User: Which surface does this binder cover? The target is the sensor histidine kinase NatK-like C-terminal domain-containing protein from Oscillibacter sp., and the binder is an 88-residue minibinder.

Target sequence: MLSGNRVMDAVISLRMMEAKRSFIRFETKLVLPERIPLSDVIFASLVGNLLDNAVEACKKLPEEDREIQFEIRPWKQMLYIYCANSSDGAYQLGTRGVLLTTKQSSGHGIGVRRMREIVEQTGGTCQFEPEDKRFTVSIMIPLEENQA

Starting binder: DDEEEDALKEELNAFFERIPNYRLKRVFIDVLKDEAEFNDDVAEKLEEILDDFPEDDDDDEEDYRKFFRSLMKILLSFAREYFRKERQ

Predicted complex (target, then binder):
């Protein structure tokens, strides 16, 4: 009941519970429109991958440093998705820059590449910002204009 | 400079009359109306995009796709800055 979308609320709530068990401070602001140009399953997968990667990155840190900020906000007929997490700064730059850091550390996932494909198929874009103590993902998805 | 900003808006409107994606045109126009009052850097960044736009005699789908991606990245940066300021 965080966002008014029951599927999305369930996906996020499960990750919030895991964050709590892992002593991760989890801040969130969720405002979902009724319609998104992705199926519920695909959108839930996108959000789940964002949060799973953030939780795994936090768990590599001392408990007092673990923090996640996650937002889904409408903005000017677009959907803005923001996920920032504490990081140890140990990114792997073996291929295509930083895109494989969470993939190798989590042991499995079609994370960054698949996430980019999903977002770009909507006409949207995503940006990844690896920093010494913080990793940020920003996503923008155009919303369908059902009525003017 | 108000005259330079008005000229940029007219050029952008003329450009957008040729773009088939009406939804993106409306979103971008709305951003221009709101952000131009609060961020003079908006006009400068939009001018850079117009300078990089391919010549209009080509209608190459790849060139429009590259322009569309650049536009989406600018919109993302505006949203990111907007919500960053809201958090402070």
């Amino acid at each position: 009941m965080l966002s008014g979308n029951r599927v999305m609320d369930a996906v996020i709530s499960l990750r919030m519970m895991e964050a709590k068990r892992s002593f991760i401070r989890f801040e969130t602001k969720l405002v979902l429109p009724e319609r998104i140009p992705l199926s519920d399953v695909i959108f839930a997968s996108l959000v789940g991958n964002l949060l799973d990667n953030a939780v795994e990155a936090c768990k590599k840190l001392p408990e007092e440093d673990r923090e996640i900020q996650f937002e889904i906000r409408p903005w000017k007929q677009m959907l803005y998705i923001y996920c920032a997490n504490s990081s140890d700064g140990a990114y792997q730059l073996g291929t295509r820059g930083v895109l494989l850091t969470t993939k190798q550390s989590s042991g499995h996932g079609i994370g960054v590449r698949r996430m980019r494909e999903i977002v770009e198929q909507t006409g949207g874009t995503c940006q990844f910002e690896p920093e010494d103590k913080r990793f940020t993902v920003s996503i923008m998805i155009p919303l369908e204009e059902n009525q003017a | 400079d108000d005259e330079e900003e008005d000229a940029l808006k007219e050029e952008l409107n003329a450009f957008f009359e040729r773009i088939p994606n009406y939804r993106l045109k409306r979103v971008f126009i709305d951003v221009l109306k709101d952000e131009a009052e609060f961020n003079d850097d908006v006009a400068e960044k939009l001018e850079e995009i117009l300078d990089d736009f391919p010549e209009d005699d080509d209608d190459d789908e790849e060139d429009y796709r590259k322009f569309f991606r650049s536009l989406m990245k600018i919109l993302l940066s505006f949203a990111r800055e907007y919500f960053r300021k809201e958090r402070q």

Expert: It covers a face of strands and adjoining loops, with the target's W75, M78, Y80 and M140 amid polar and charged residues. Binder helices 2 and 4 supply most contacts. Every structure and outcome here is computed, and none is measured.

User: In helix 4, binder F83 lies against the target's R73, W75 and Y80. How would you describe the impact of F83W on binding?

Expert: Negative, the predictions suggest. No reliable bound arrangement emerges, perhaps because the larger ring crowds this site. The starting design remains the current lead.

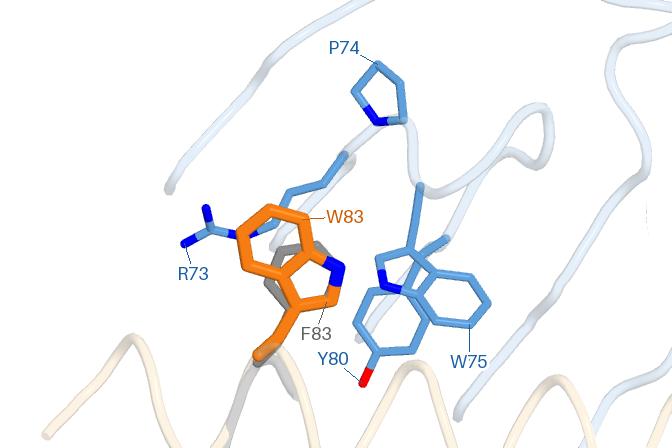
F83W beside target R73, W75 and Y80, with the old side chain gray, the new one orange and target residues blue. In every panel, a dashed line is a polar contact in that particular model; the discussion ignores those that don't recur across predictions.

User: M72, also in helix 4, touches the target's M78, T125, M140 and P142. Would one anticipate the M72Y candidate to bind less well than the current lead?

Expert: Yes, weaker binding is predicted, so it is dropped. Its placement is uncertain; a rigid ring may not fit where flexible methionine does.

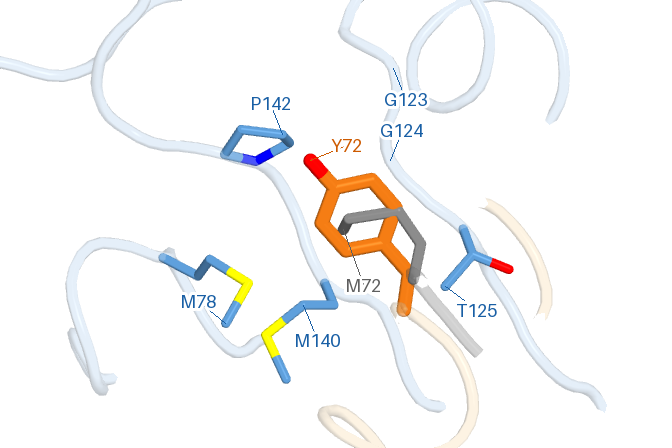
M72Y near target M78, T125, M140 and P142.

User: Binder loop residue E35 only grazes the target's W75. Does the E35F candidate bind less or more avidly?

Expert: About equally avidly, as modelled, and it is not kept. The new ring meets target W75 while binder F78 loses it, possibly an even trade.

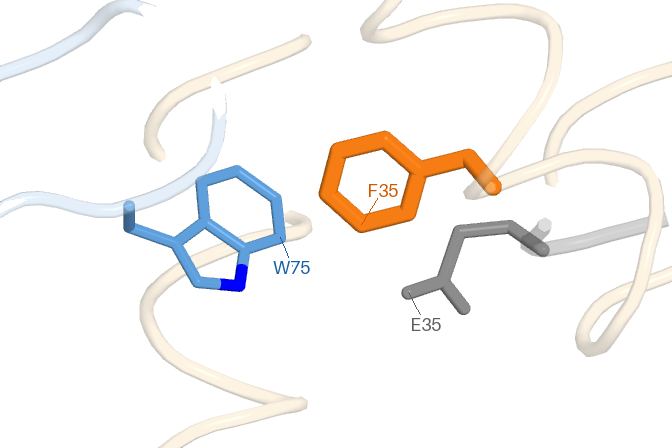
E35F beside target W75.

User: In helix 4, F68 touches target G123, and L76 touches target Y80, T125 and S138 through M140. Would F68Y+L76H hurt how the binder sticks?

Expert: No, it should help, by the predictions, and this becomes the current lead. The binder shifts, bringing its F28 onto the target. Y68 has no lasting contact, whereas H76 hydrogen-bonds to target T125 and S138 and nestles against both strands. Histidine plausibly suits those hydroxyls, though neither replacement is tested alone.

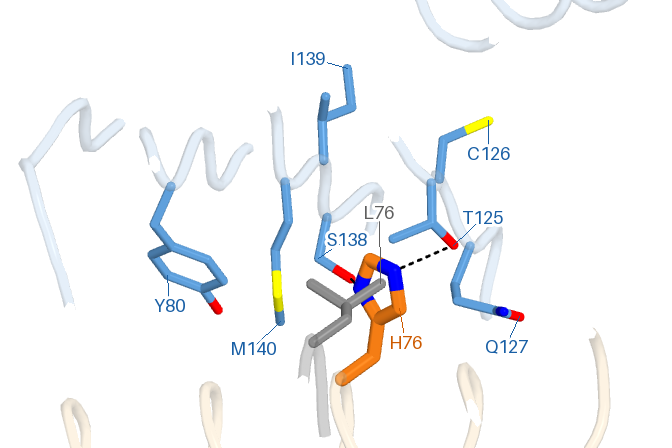
L76H among target Y80, T125, Q127, S138 and M140.

User: Binder F83 still rests against target R73, W75 and Y80. Is F83L bad news for binding?

Expert: Yes, it is predicted to be, and F83 stays. Leucine keeps target R73 and Y80 but loses W75, perhaps lacking the reach in this arrangement.

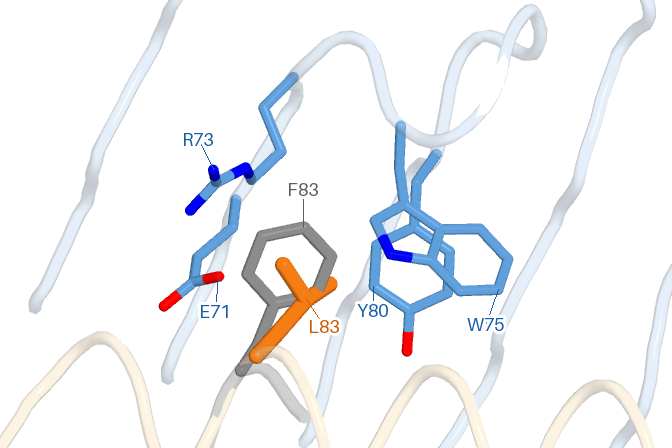
F83L near target R73, W75 and Y80.

User: F28 in helix 2 touches target M78, G124, T125 and P142, and F78 in helix 4 touches target W75. Would F28L+F78E strengthen the grip?

Expert: No, predicted binding stays roughly where it was, as does the current lead. L28 retains only target M78, and E78 still meets W75. Binder Y68 gains a hydrogen bond to the target's G123 backbone, which may offset the losses.

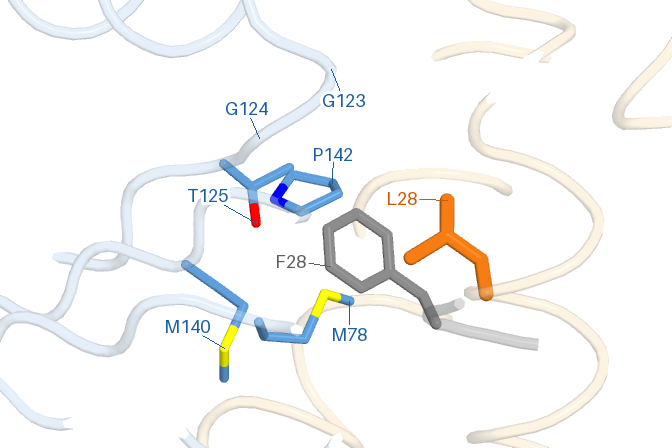
F28L near target M78, G124, T125 and P142.

User: Binder M72 now touches only target T125. How would you describe the impact of M72N?

Expert: Negligible in the models, so it is not adopted. Asparagine hydrogen-bonds to target T125, Q127 and the C126 backbone. Those bonds may merely repay the cost of shedding water.

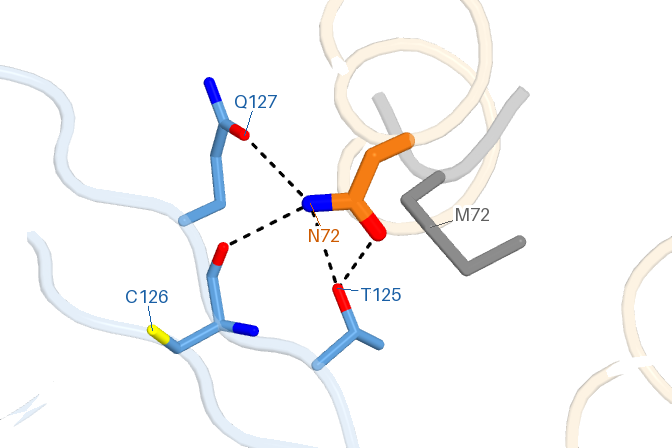
M72N beside target T125, C126 and Q127.

User: R80 in helix 4 touches target Y82 and T136 and forms a salt bridge with E131. Would one anticipate weaker binding from R80M?

Expert: No, comparable binding is expected, and R80 stays. Methionine settles against target Y80 and the binder shifts. Binder F28 loses contacts while D34 pairs with target K76, perhaps compensating.

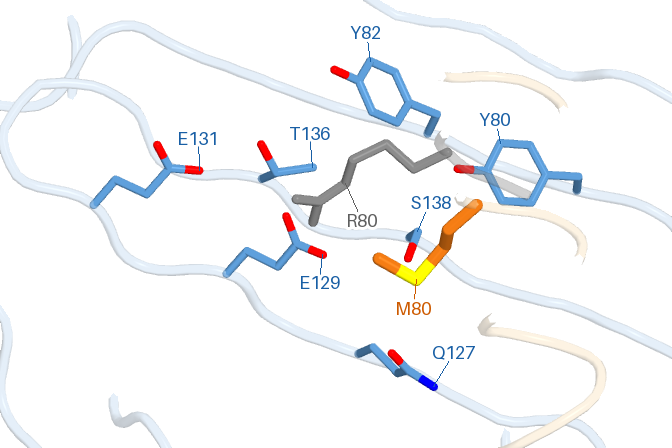
R80M near target Y80, Y82, E131 and T136.

User: V27 in helix 2 touches target Q77, M78 and P142. Binder H76 bonds to target T125 and S138, and F83 meets R73, W75 and Y80. Does V27R+H76L+F83L bind less or more avidly?

Expert: Far less avidly, by prediction, with no dependable placement, so it is discarded. Losing histidine's hydrogen bonds or pushing arginine into a largely nonpolar spot could be responsible, but the effects cannot be separated.

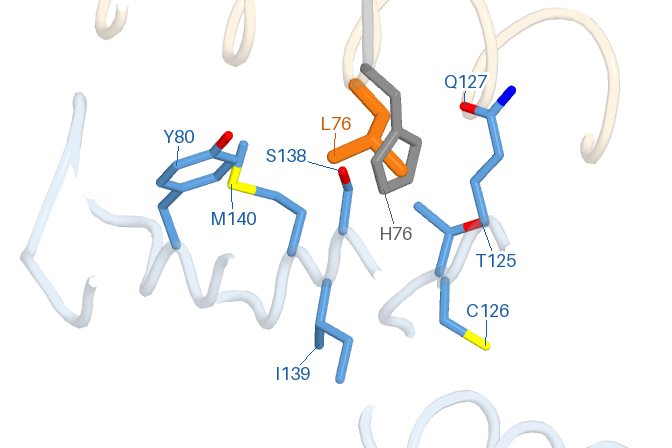
H76L among target T125, Q127, S138 and M140.

User: R87 in helix 4 forms a salt bridge with target E71. Would R87D hurt binding?

Expert: No, it is predicted to help, and it joins the current lead. Aspartate pairs with target K29 and R73, while binder R80 takes over E71. Two positive partners apparently outweigh having the negative E71 close by.

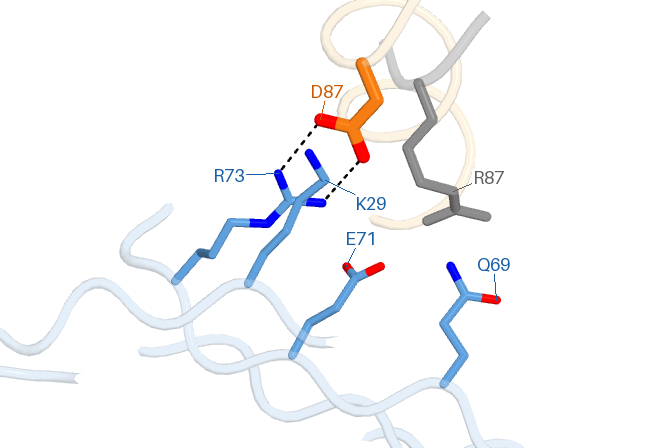
R87D near target K29, E71 and R73.

User: Binder H76 bonds to target T125 and S138, and D87 pairs with K29 and R73. Is H76N+D87E bad news for binding?

Expert: Yes, very bad news in the predictions, and both are rejected. No convincing complex forms. Asparagine lacks histidine's ring and glutamate is longer than aspartate, so either might spoil the fit.

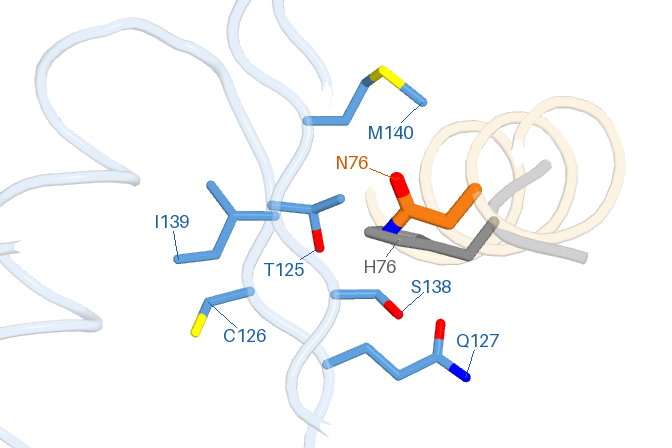
H76N among target T125, Q127, S138 and M140.

User: K33 in helix 2 has no lasting target contact, binder E35 pairs with target K76, and F83 meets R73, W75 and Y80. Would K33D+E35D+F83L strengthen the grip?

Expert: Yes, predicted binding strengthens, and all three enter the current lead. Neither aspartate holds a target contact, but L83 now reaches all three partners, W75 included. Binder N21 and R23 gain hydrogen bonds to the target backbone. Since F83L alone fared worse earlier, its surroundings seem to matter, and no single replacement earns the credit.

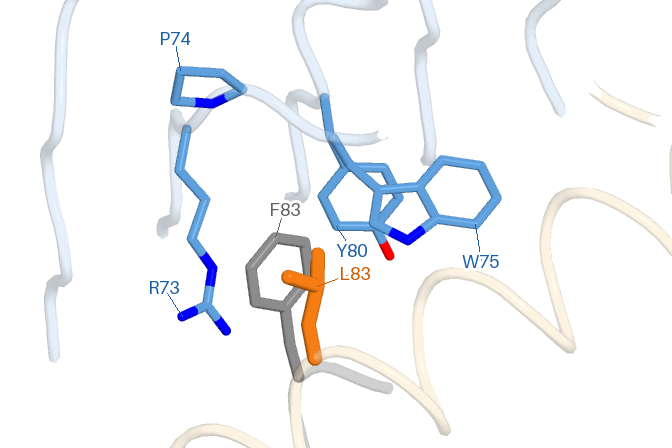
F83L beside target R73, W75 and Y80.

User: In this lead, binder R80 rests against target Y82. How would you describe the impact of R80M here?

Expert: Negative, as computed, so arginine stays. Methionine again meets target Y80, but binder N21 and R23 lose backbone hydrogen bonds, and R23 its salt bridge with target E145. Those distant losses may explain why a previously neutral replacement now costs something.

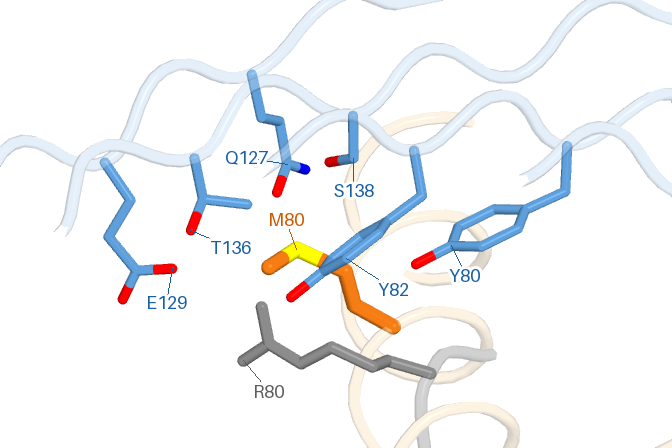
R80M near target Y80, Y82 and E129.

User: Binder F78 lies against target W75. Would one anticipate weaker binding from F78Y?

Expert: No, the models anticipate better binding, and Y78 is carried forward. It still touches target W75, while binder D30 gains contact with target K76 and H76 bonds to the S138 backbone. The contacts don't explain the hydroxyl's own role.

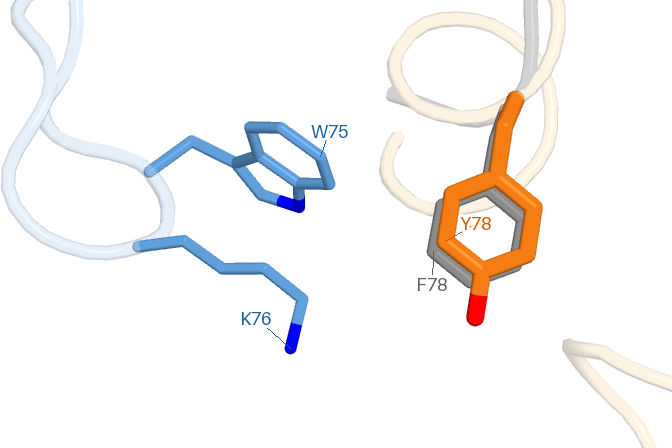
F78Y beside target W75 and K76.

User: The binder's Y82, in helix 4, also lies against target W75. Does the Y82S candidate bind less or more avidly?

Expert: Much less avidly, according to the prediction, so tyrosine stays. Serine hydrogen-bonds to target W75, but that probably cannot replace a broad ring covering the tryptophan.

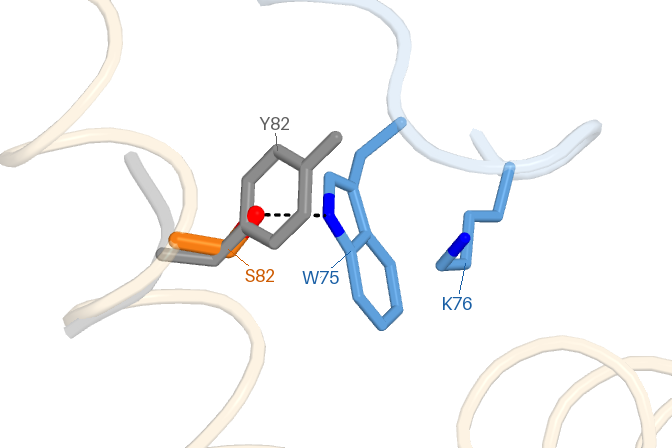
Y82S near target W75 and K76.

User: In helix 2, R23 bonds to the backbone of target Q77 and L143, touches P142 and pairs with E145. Binder R26 just brushes target Q77. Would R23Q+R26Y hurt binding?

Expert: Yes, it's predicted to hurt, and the current lead stands. Q23 touches only target E144, Y26 finds no stable partner, and binder D30 and D34 lose target K76. Removing two positive charges near the target's acidic tail may contribute.

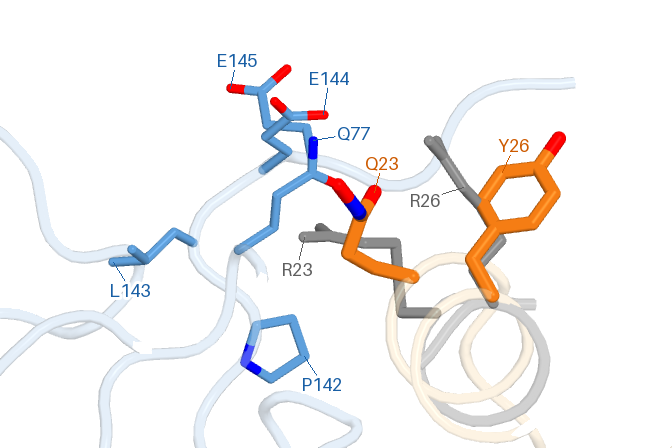
R23Q and R26Y near target Q77, P142, E144 and E145.

User: Binder R23 has those same contacts, while D52 in helix 3 and loop residue D57 have no lasting ones. Is R23Q+D52E+D57G bad news for binding?

Expert: Neither good nor bad in the models, and it is not kept. Q23 touches target P142, and E52 and G57 make no steady contact. So R23's bonds look dispensable here, and the preceding loss cannot be pinned on R23Q alone.

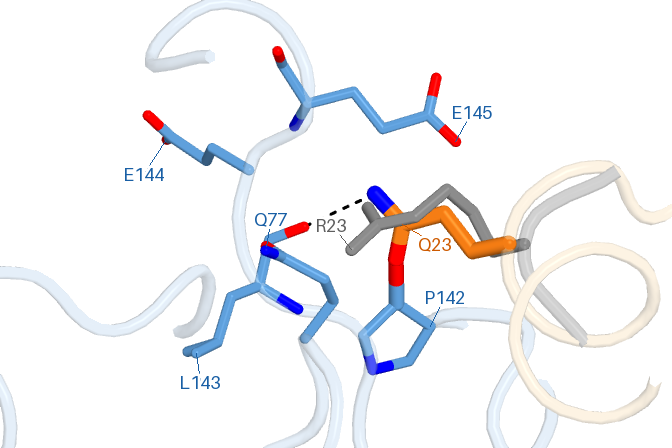
R23Q near target Q77, P142, L143 and E145.

User: Which design comes out best, and what does this target want?

Expert: The best carries K33D+E35D+F68Y+L76H+F78Y+L83 in place of F83, together with R87D. It is predicted to bind far better than the start, with a confidently modelled interface.

Final binder: DDEEEDALKEELNAFFERIPNYRLKRVFIDVLDDDAEFNDDVAEKLEEILDDFPEDDDDDEEDYRKFYRSLMKILHSYAREYLRKEDQ

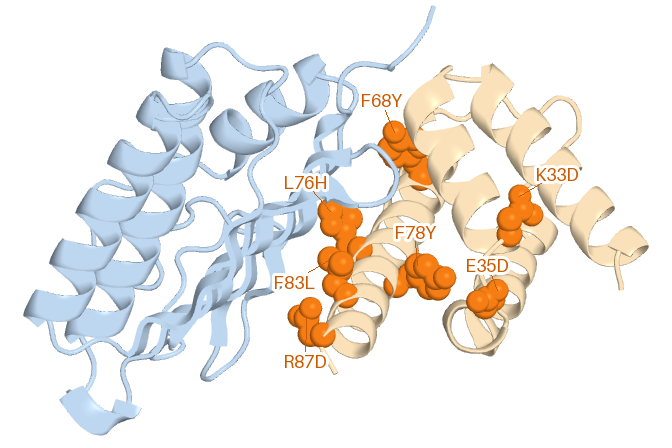
The final complex, with the target pale blue, the binder pale orange and side chains that differ from the start as orange spheres.

The predictions favor a helix 4 that combines covering nonpolar surface with well-placed polar groups. They favor histidine at binder position 76, against target T125 and S138; tyrosines at 78 and 82, against target W75; and aspartate at 87, facing target K29 and R73. Position 83 suits phenylalanine or leucine, depending on context, and arginine is the safer choice at 80. Helix 2 adds support through V27 and V31 around target W75 and K76, while binder positions 23, 28 and 72 tolerate some change.

The predictions disfavor tryptophan at binder position 83, tyrosine at 72 and especially serine at 82. They also counsel against replacing H76, although both candidates that lose it carry other replacements too.